Nanobody mutations at the interface with IscA

Target, the Fe-S cluster assembly iron-binding protein IscA from Micrococcales: MLEPTSVREALASVEPGKQVRVQAALVTEDDVPFLCDSVEDSDPEQCSDPKVEIVGAPIEELGLTERSGELTGEVDIVTTIDDQTATFVGLGSETTTREPP

Starting nanobody: EVQLLESGGGLVQPGGSLRLSCAASGRTSNIKAMGWFRQAPGKGREFVATIWTDDGETYYGDSVKGRFTISRDNSKNTAYLQMNSLRAEDTAVYYCAALVPERTSGGRSYDYYYWGQGTQVTVSS

Co-folded model of the target and the binder:
């Protein structure tokens, strides 16, 4: 099981294709989901910097709550981070590190 | 736009030390973090060290912890990598990197890494 990291740590240590487990807030902004370490006290809620867009996440399975037309919640997920986006790999408790075939 | 210029690479014996410098220019007030990554021939890019500009918090790759130290001179927008106890496995091109917010056509900011051209470090007897 991967050790969880913050978004701040994950962004500091980006390696192409490396899986990282992130425990973070997920907040949509104009229907675009972002991961961040904290949210601003605003309406709708917004990610504090640093933030990263996440793609491929199973939004309906993450226990998110809708507020002011946007989704928000705490997540524990495994991603890979390339360039400016994170790509969903799996849930943090269900994903183990292994080499792709 | 940010430009990064590395210096300090070279040939060094195992057990030796080397200090890399990276001077940033351009829109440097927006730099959120500076760091070092490396790439050996035939391998992927590997994380070495990063320092956040707001509080000086540092992160190190497992293979260099205890041997390398990253630091930053805020007045010169320059990051340094002190590399001690060098090993043959540290041979690589070392790239300075800066994490900088960039605005997209939609008006949102995303954090991008800007990269230097790289400096060769060779550890050989």
């Amino acid at each position: 099981m991967l050790e969880p990291t913050s978004v701040r740590e994950a962004l500091a240590s980006v390696e192409p294709g490396k899986q990282v487990r992130v425990q973070a807030a997920l907040v949509t902004e104009d229907d675009v989901p972002f991961l961040c370490d904290s949210v601003e006290d605003s309406d709708p809620e917004q990610c504090s910097d640093p933030k990263v867009e996440i793609v491929g996440a199973p939004i309906e399975e993450l226990g998110l709550t809708e507020r002011s037309g946007e989704l928000t919640g705490e997540v524990d997920i495994v991603t890979t981070i390339d360039d400016q986006t994170a790509t969903f790999v799996g849930l943090g408790s269900e994903t183990t590190t292994r080499e792709p075939p | 736009e940010v430009q990064l210029l590395e210096s300090g690479g070279g040939l060094v014996q195992p057990g030796g030390s080397l200090r890399l410098s990276c001077a940033a220019s351009g829109r440097t007030s927006n730099i959120k973090a500076m760091g070092w990554f490396r790439q050996a021939p035939g391998k992927g890019r590997e994380f070495v060290a990063t320092i956040w500009t707001d509080d000086g918090e540092t992160y190190y790759g497992d293979s260099v912890k205890g041997r390398f130290t990253i630091s930053r001179d805020n007045s010169k927008n320059t990051a340094y990598l002190q590399m001690n106890s060098l090993r043959a496995e540290d041979t690589a091109v070392y790239y300075c990197a800066a994490l900088v917010p960039e605005r997209t056509s939609g008006g949102r900011s995303y954090d991008y890494y800007y990269w230097g051209q790289g400096t060769q470090v060779t550890v050989s007897s």

The site comprised the target's helix from Arg8 to Ser13, the following loop, and the loops around Asp49 and Gln84. Nanobody CDR2 lay against the helix, framework residues covered its end, and CDR1 and CDR3 reached the loops. Numbering is sequential along each chain, without an antibody scheme.

All structures and binding outcomes here were computed, and none was measured experimentally. Each variant was made from and compared with the reference, the best design up to that point.

Variant 1, p.Tyr112Thr in CDR3, was predicted to diminish binding greatly. The tyrosine had rested against target Gln84, and the variant could not be placed reliably on the target. Threonine is short and branches near the backbone, so it may have lacked reach or altered the loop's shape.

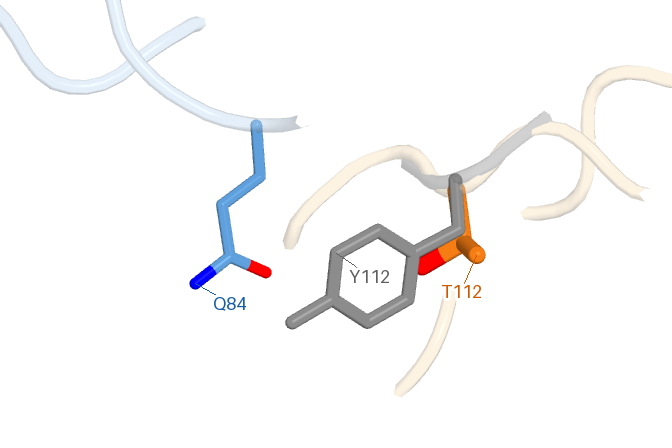
Mutation p.Tyr112Thr is overlaid on the reference pose near target Gln84, with the old side chain gray, the new one orange and the target blue. In every panel, a dashed line is a polar contact in that particular model; a bond that most other predictions lack is treated as absent in the text.

Variant 2 combined p.Arg108Val, p.Ser109Glu and p.Tyr110Gly in CDR3, and computed binding fell steeply. The original residues had only grazed the target: Arg108 at Glu29, Asp30 and Phe34, Ser109 at Lys51, and Tyr110 at Gln84. No dependable complex emerged. A more negative loop may have suited this acidic surface poorly, or glycine may have loosened it.

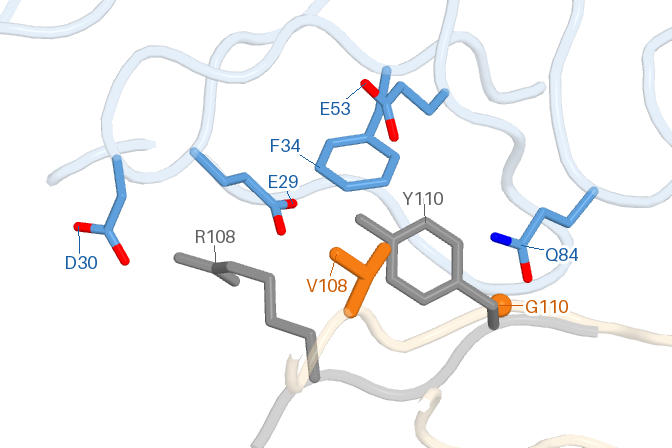
Mutations p.Arg108Val and p.Tyr110Gly are overlaid on the reference pose near target Glu29, Asp30, Phe34 and Gln84.

With p.Trp52Met and p.Asp54Trp in CDR2 and p.Tyr110Val in CDR3, variant 3 had far lower computed binding. Binder Trp52 had lain against target Arg8, Ala12 and Pro50, while binder Asp54 formed a salt bridge with that arginine. Losing either could explain the uncertain pose, although the CDR3 change may also have contributed.

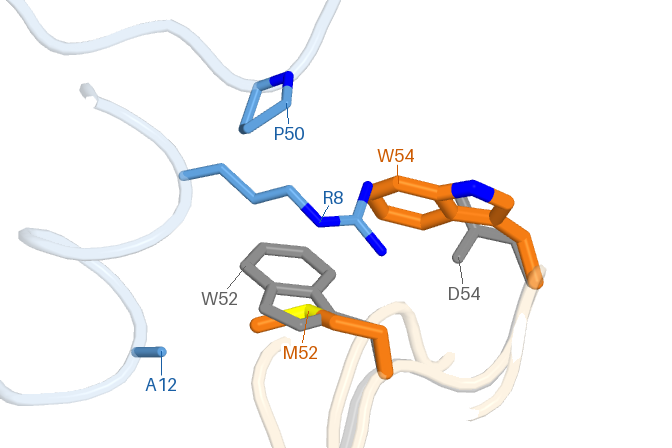
Mutations p.Trp52Met and p.Asp54Trp appear on the reference pose with target Arg8, Ala12 and Pro50.

Variant 4 carried p.Lys32Ser, p.Trp52Tyr and p.Tyr112Arg, one in each CDR, and computed binding went down sharply. It removed the lysine's salt bridge to target Asp49, shrank the ring against the helix and replaced the tyrosine beside target Gln84. Its placement was unreliable, and the effects could not be separated.

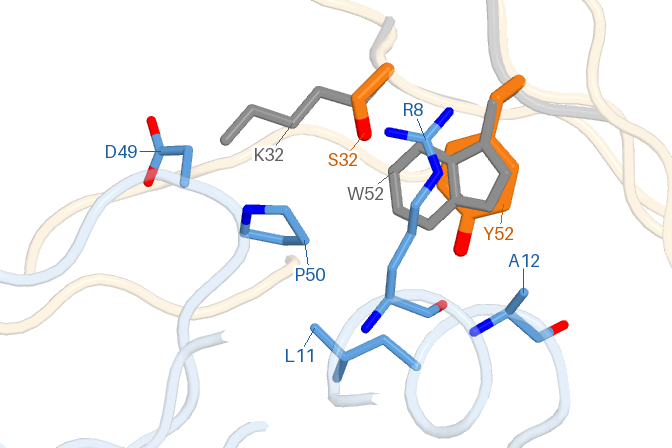
Mutations p.Trp52Tyr and p.Lys32Ser appear on the reference pose with target Arg8, Ala12, Asp49 and Pro50.

In variant 5, p.Asp55Glu and p.Tyr59Arg in CDR2 with p.Tyr110Arg in CDR3 were predicted to diminish binding severely. Binder Asp55 had paired with target Arg8, and binder Tyr59 had covered target Glu9 and Ala12. No trustworthy pose remained. Glutamate keeps the charge but extends it farther, and arginine lacks tyrosine's ring, so shape may have been the problem.

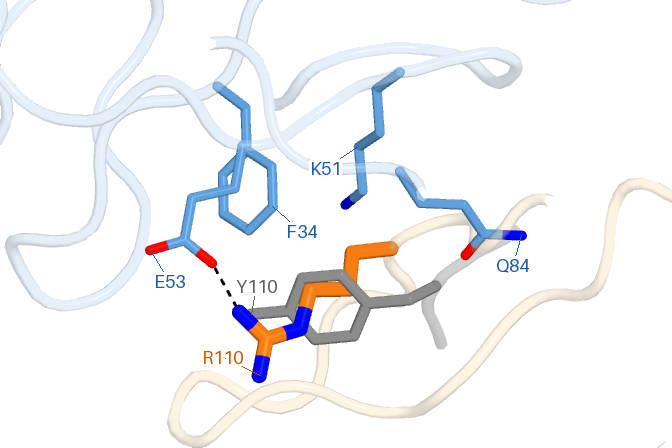
Mutation p.Tyr110Arg is shown with target Phe34, Lys51, Glu53 and Gln84.

Variant 6, p.Ser109Arg in CDR3, left computed binding about unchanged. Where serine had only brushed target Lys51, arginine formed a salt bridge with target Asp49, and binder Arg45 gained another with target Asp83. Exposed charge pairs compete with water, which may explain the lack of benefit. The starting design remained the reference.

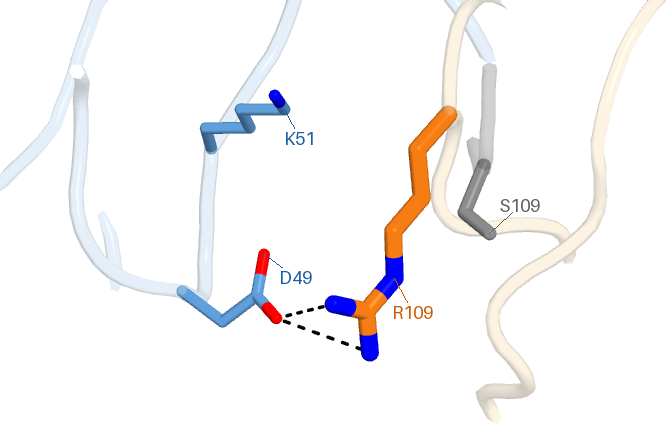
Mutation p.Ser109Arg is shown with target Asp49 and Lys51.

The CDR2 mutation p.Tyr59Asn, variant 7, sent computed binding far down. The tyrosine had lain across target Glu9 and Ala12, and without it the pose was uncertain. A small, polar asparagine probably could not cover that face of the helix.

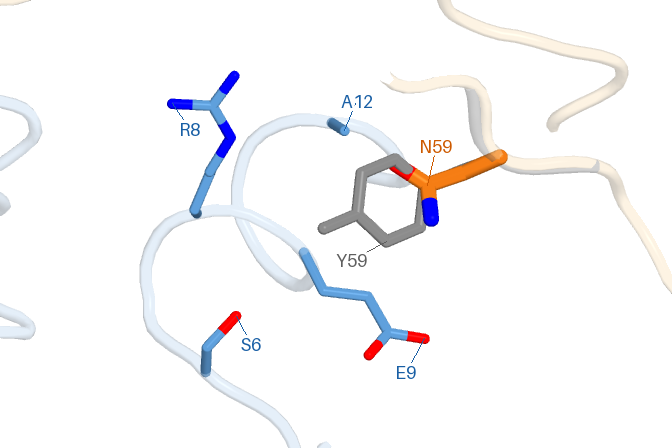
Mutation p.Tyr59Asn is overlaid on the reference pose near target Ser6, Arg8, Glu9 and Ala12.

Variant 8 joined p.Thr50Trp and p.Tyr59His in CDR2 to p.Tyr110Asn in CDR3, with a large drop in predicted binding. Binder Thr50 had touched target Ala12 and hydrogen-bonded to its backbone. Tryptophan may have been too bulky there, but both tyrosines also changed, and there was no reliable structure to inspect.

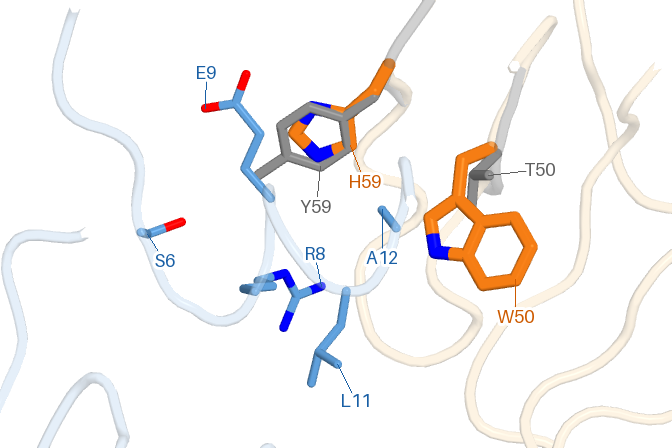
Mutations p.Tyr59His and p.Thr50Trp appear on the reference pose with target Glu9, Leu11 and Ala12.

For variant 9, p.Tyr112Gln in CDR3, computed binding fell heavily. The ring against target Gln84 was gone, and the nanobody had no well-defined placement. As with threonine, the starting interface seemed to tolerate a change here poorly.

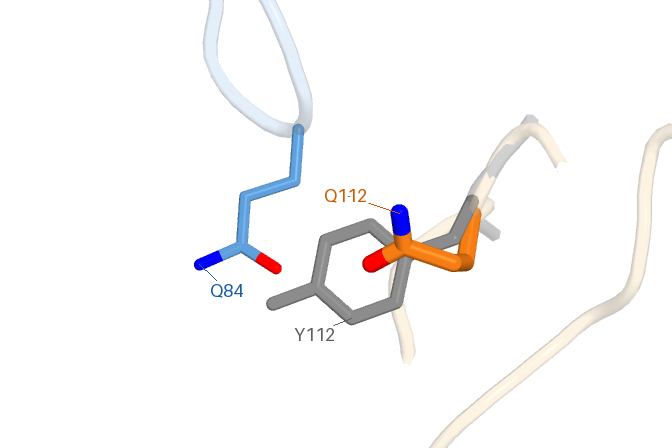
Mutation p.Tyr112Gln is overlaid on the reference pose beside target Gln84.

Variant 10, with p.Ala33Met in CDR1 and p.Ser109Arg and p.Asp111Val in CDR3, was predicted to boost binding and became the reference. Methionine reached target Ala12, where the binder's alanine had made no steady contact. Valine settled against target Leu11 and Val52, whereas aspartate had only skimmed the surface. Arginine paired with target Asp49, despite lying against the like-charged target Lys51, and binder Lys32 lost its own bridge to that aspartate.

Elsewhere, binder Phe37, Arg108 and Tyr113 gained contacts with target Val14, Glu53 and Asp83, respectively. Since p.Ser109Arg alone had been neutral, the added nonpolar packing plausibly helped, but neither of the other mutations was isolated.

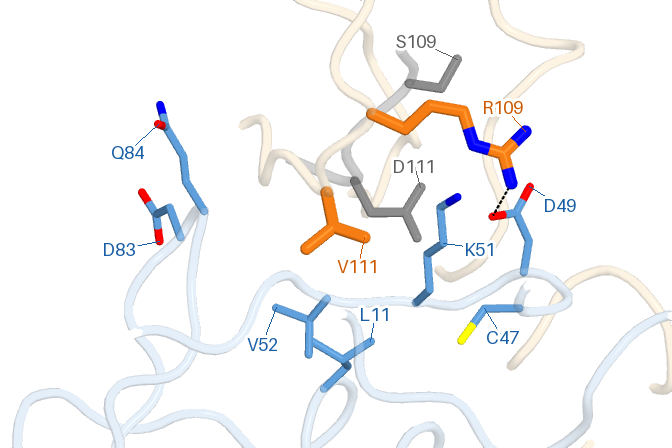
Mutations p.Asp111Val and p.Ser109Arg are shown with target Leu11, Asp49, Lys51 and Val52.

Variant 11 introduced p.Asp55Leu in CDR2, and computed binding plunged. Leucine could not keep the salt bridge to target Arg8, and the pose became unreliable. Binder Asp54 and Glu57, which had shared that arginine, were apparently not enough to compensate.

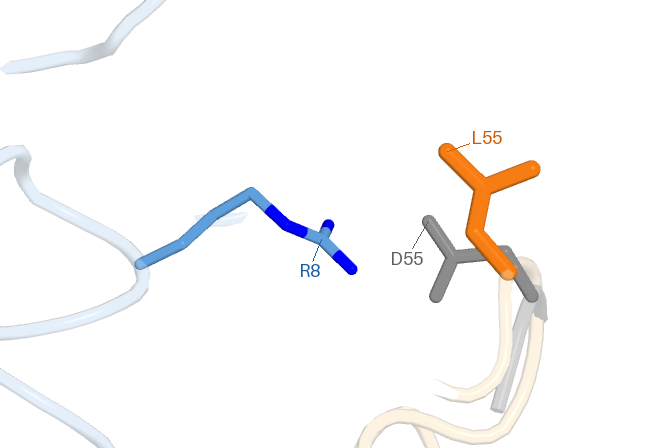
Mutation p.Asp55Leu is shown with target Arg8.

With p.Lys32Leu in CDR1, computed binding went up, making variant 12 the reference. The lysine no longer had a steady partner, whereas leucine packed against target Pro50, probably a good nonpolar match. Binder Val111 also reached that proline. Binder Arg108 exchanged its bridge to target Glu53 for contact with target Phe34, and binder Arg109 moved away from target Lys51.

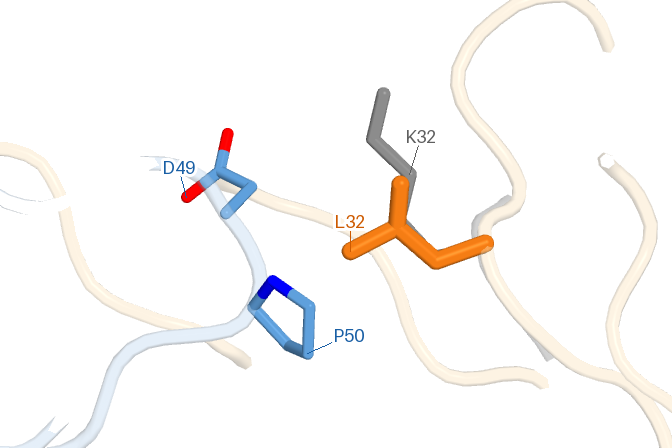
Mutation p.Lys32Leu is shown with target Asp49 and Pro50.

Variant 13 brought p.Leu99Gly, p.Tyr110Lys and p.Val111Gln into CDR3 and was predicted to diminish binding. Glycine lost the leucine's contact with target Leu11, and glutamine touched that residue in place of valine's contact with target Pro50. Lysine gained a salt bridge to target Glu53 and a hydrogen bond to target Thr85. The polar gains may not have repaid the loss of nonpolar side chains.

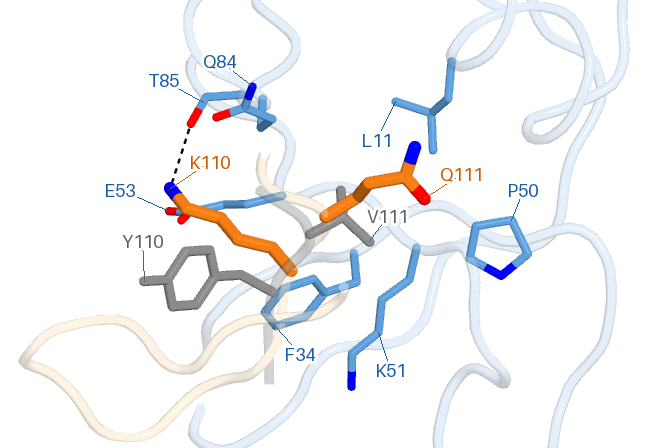
Mutations p.Val111Gln and p.Tyr110Lys are shown with target Leu11, Pro50, Glu53 and Thr85.

Variant 14 brought p.Pro101Val, p.Tyr112Gln and p.Tyr113Phe into CDR3, and computed binding rose, so all three were carried forward. Phenylalanine gave up tyrosine's hydrogen bond to the backbone of target Leu11 and packed against that residue instead. It kept contact with target Val14 and Asp83 and added a backbone-to-backbone hydrogen bond with the latter. Valine, like proline, only grazed target Asp49. Binder Arg109 gained a hydrogen bond to the backbone of target Cys47, while binder Arg45 lost a bridge to target Asp83.

Binder Gln112 kept the contact with target Gln84. The same mutation had been very costly in variant 9, so its effect apparently depended on the surrounding sequence. No single mutation could be credited with the gain.

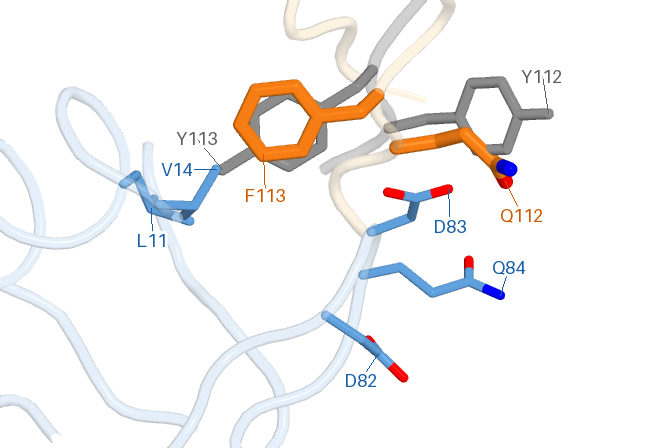
Mutations p.Tyr113Phe and p.Tyr112Gln are shown with target Leu11, Val14, Asp83 and Gln84.

In variant 15, p.Trp52Gln in CDR2 with p.Arg108His and p.Arg109Glu in CDR3 lowered computed binding drastically. They removed the large ring on the helix and the arginines' salt bridges to target Asp30 and Asp49, leaving no credible pose. Glutamate may also have been repelled by target Asp49.

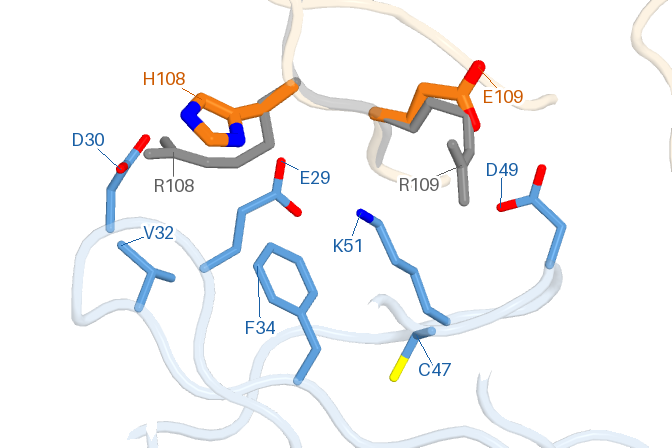
Mutations p.Arg109Glu and p.Arg108His appear on the reference pose with target Asp30, Phe34, Asp49 and Lys51.

Variant 16, combining p.Thr50Ile in CDR2 with p.Arg109Met and p.Tyr110Arg in CDR3, was predicted to diminish binding greatly. Isoleucine had no hydroxyl to offer the backbone of target Ala12, and methionine no charge for target Asp49. Either might have mattered, as might the new arginine, but the modelled complex was too uncertain to tell.

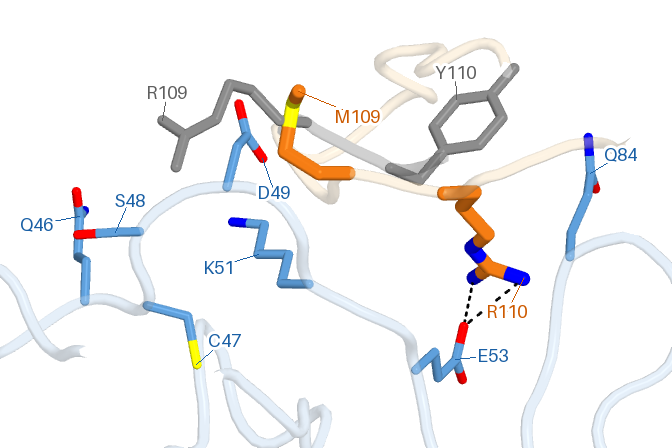
Mutations p.Arg109Met and p.Tyr110Arg are shown with target Cys47, Asp49, Lys51 and Gln84.

After p.Tyr59Glu in CDR2, variant 17, computed binding went down. Glutamate made no lasting contact where tyrosine had covered target Glu9 and Ala12, although binder Arg45 regained its bridge to target Asp83. As with asparagine, lost ring packing was a likely cause, perhaps compounded by repulsion from target Glu9.

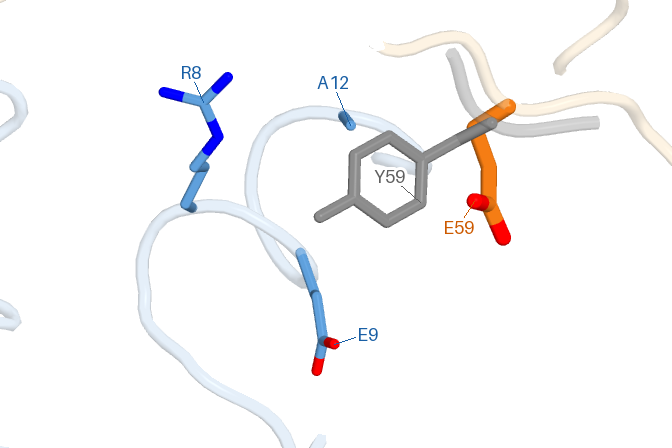
Mutation p.Tyr59Glu is shown with target Arg8, Glu9 and Ala12.

Variant 18, p.Phe113Leu in CDR3, was predicted to diminish binding. Leucine preserved the contacts with target Val14 and Asp83, including the backbone hydrogen bond, but no longer reached target Leu11. Although binder Trp115 gained packing against target Asp83, the aromatic ring seemed to fill this patch better.

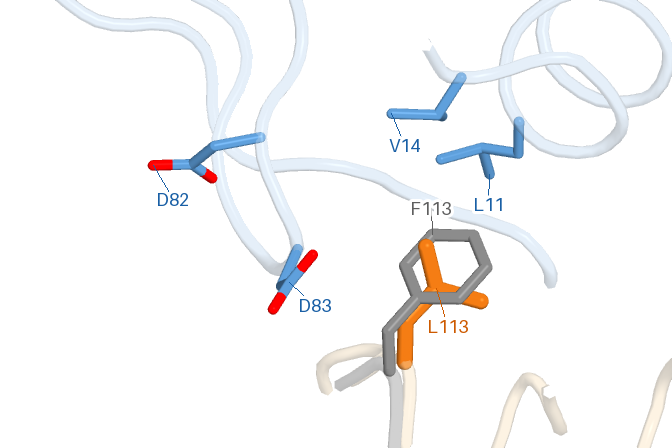
Mutation p.Phe113Leu is shown with target Leu11, Val14, Asp82 and Asp83.

Variant 19 carried p.Thr104Gly, p.Arg108Tyr and p.Arg109Ser in CDR3, and computed binding declined. Binder position 104 had no steady contact either way. Tyrosine merely brushed target Glu29, losing arginine's contacts with target Asp30 and Phe34. Serine hydrogen-bonded to target Lys51 but lost target Cys47 and Asp49. The missing salt bridges were a plausible cause.

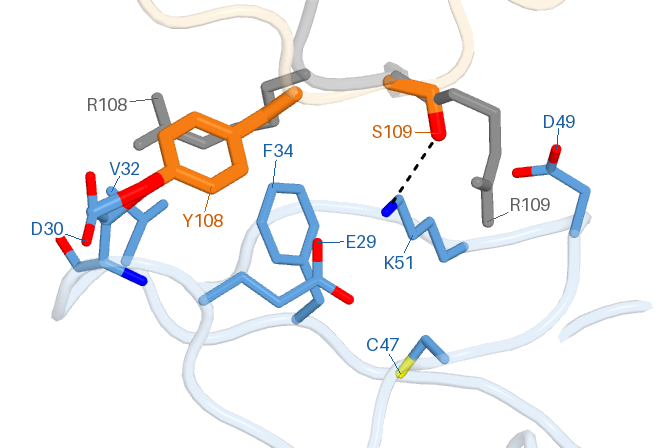
Mutations p.Arg109Ser and p.Arg108Tyr are shown with target Glu29, Asp30, Phe34, Asp49 and Lys51.

Variant 14 was the best design overall, with a confidently modelled interface and computed binding far above the start. It carried p.Lys32Leu, p.Ala33Met, p.Pro101Val, p.Ser109Arg, p.Asp111Val, p.Tyr112Gln and p.Tyr113Phe.

Final nanobody: EVQLLESGGGLVQPGGSLRLSCAASGRTSNILMMGWFRQAPGKGREFVATIWTDDGETYYGDSVKGRFTISRDNSKNTAYLQMNSLRAEDTAVYYCAALVVERTSGGRRYVQFYWGQGTQVTVSS

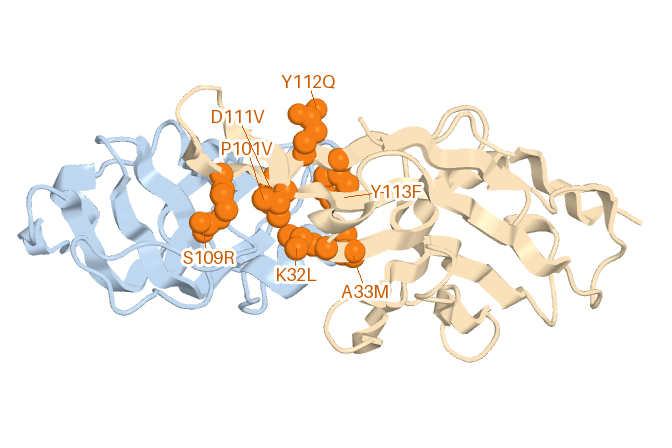
The final complex shows the target in pale blue and the binder in pale orange, with side chains that differ from the start as orange spheres.

At the target helix, the predictions favored the original CDR2: acidic Asp54, Asp55 and Glu57 around target Arg8, with aromatic Trp52 and Tyr59 and small, hydroxyl-bearing Thr50 around target Ala12. Single mutations supported this at binder positions 55 and 59; the rest was inferred from contacts or combined mutations. Framework Phe37, Arg45 and Phe47 covered the helix end and following loop.

Nearby, the predictions favored nonpolar binder side chains: Leu32 on target Pro50, Met33 on target Ala12, Leu99 on target Leu11, and Phe113 across target Leu11 and Val14. Positive Arg108 and Arg109 in the binder matched target Asp30 and Asp49. The predictions disfavored removing CDR2's rings or acids, shrinking binder Phe113, and combinations that stripped those arginines. Binder position 112 accepted glutamine only alongside other changes, and extra salt bridges did not by themselves ensure higher computed binding.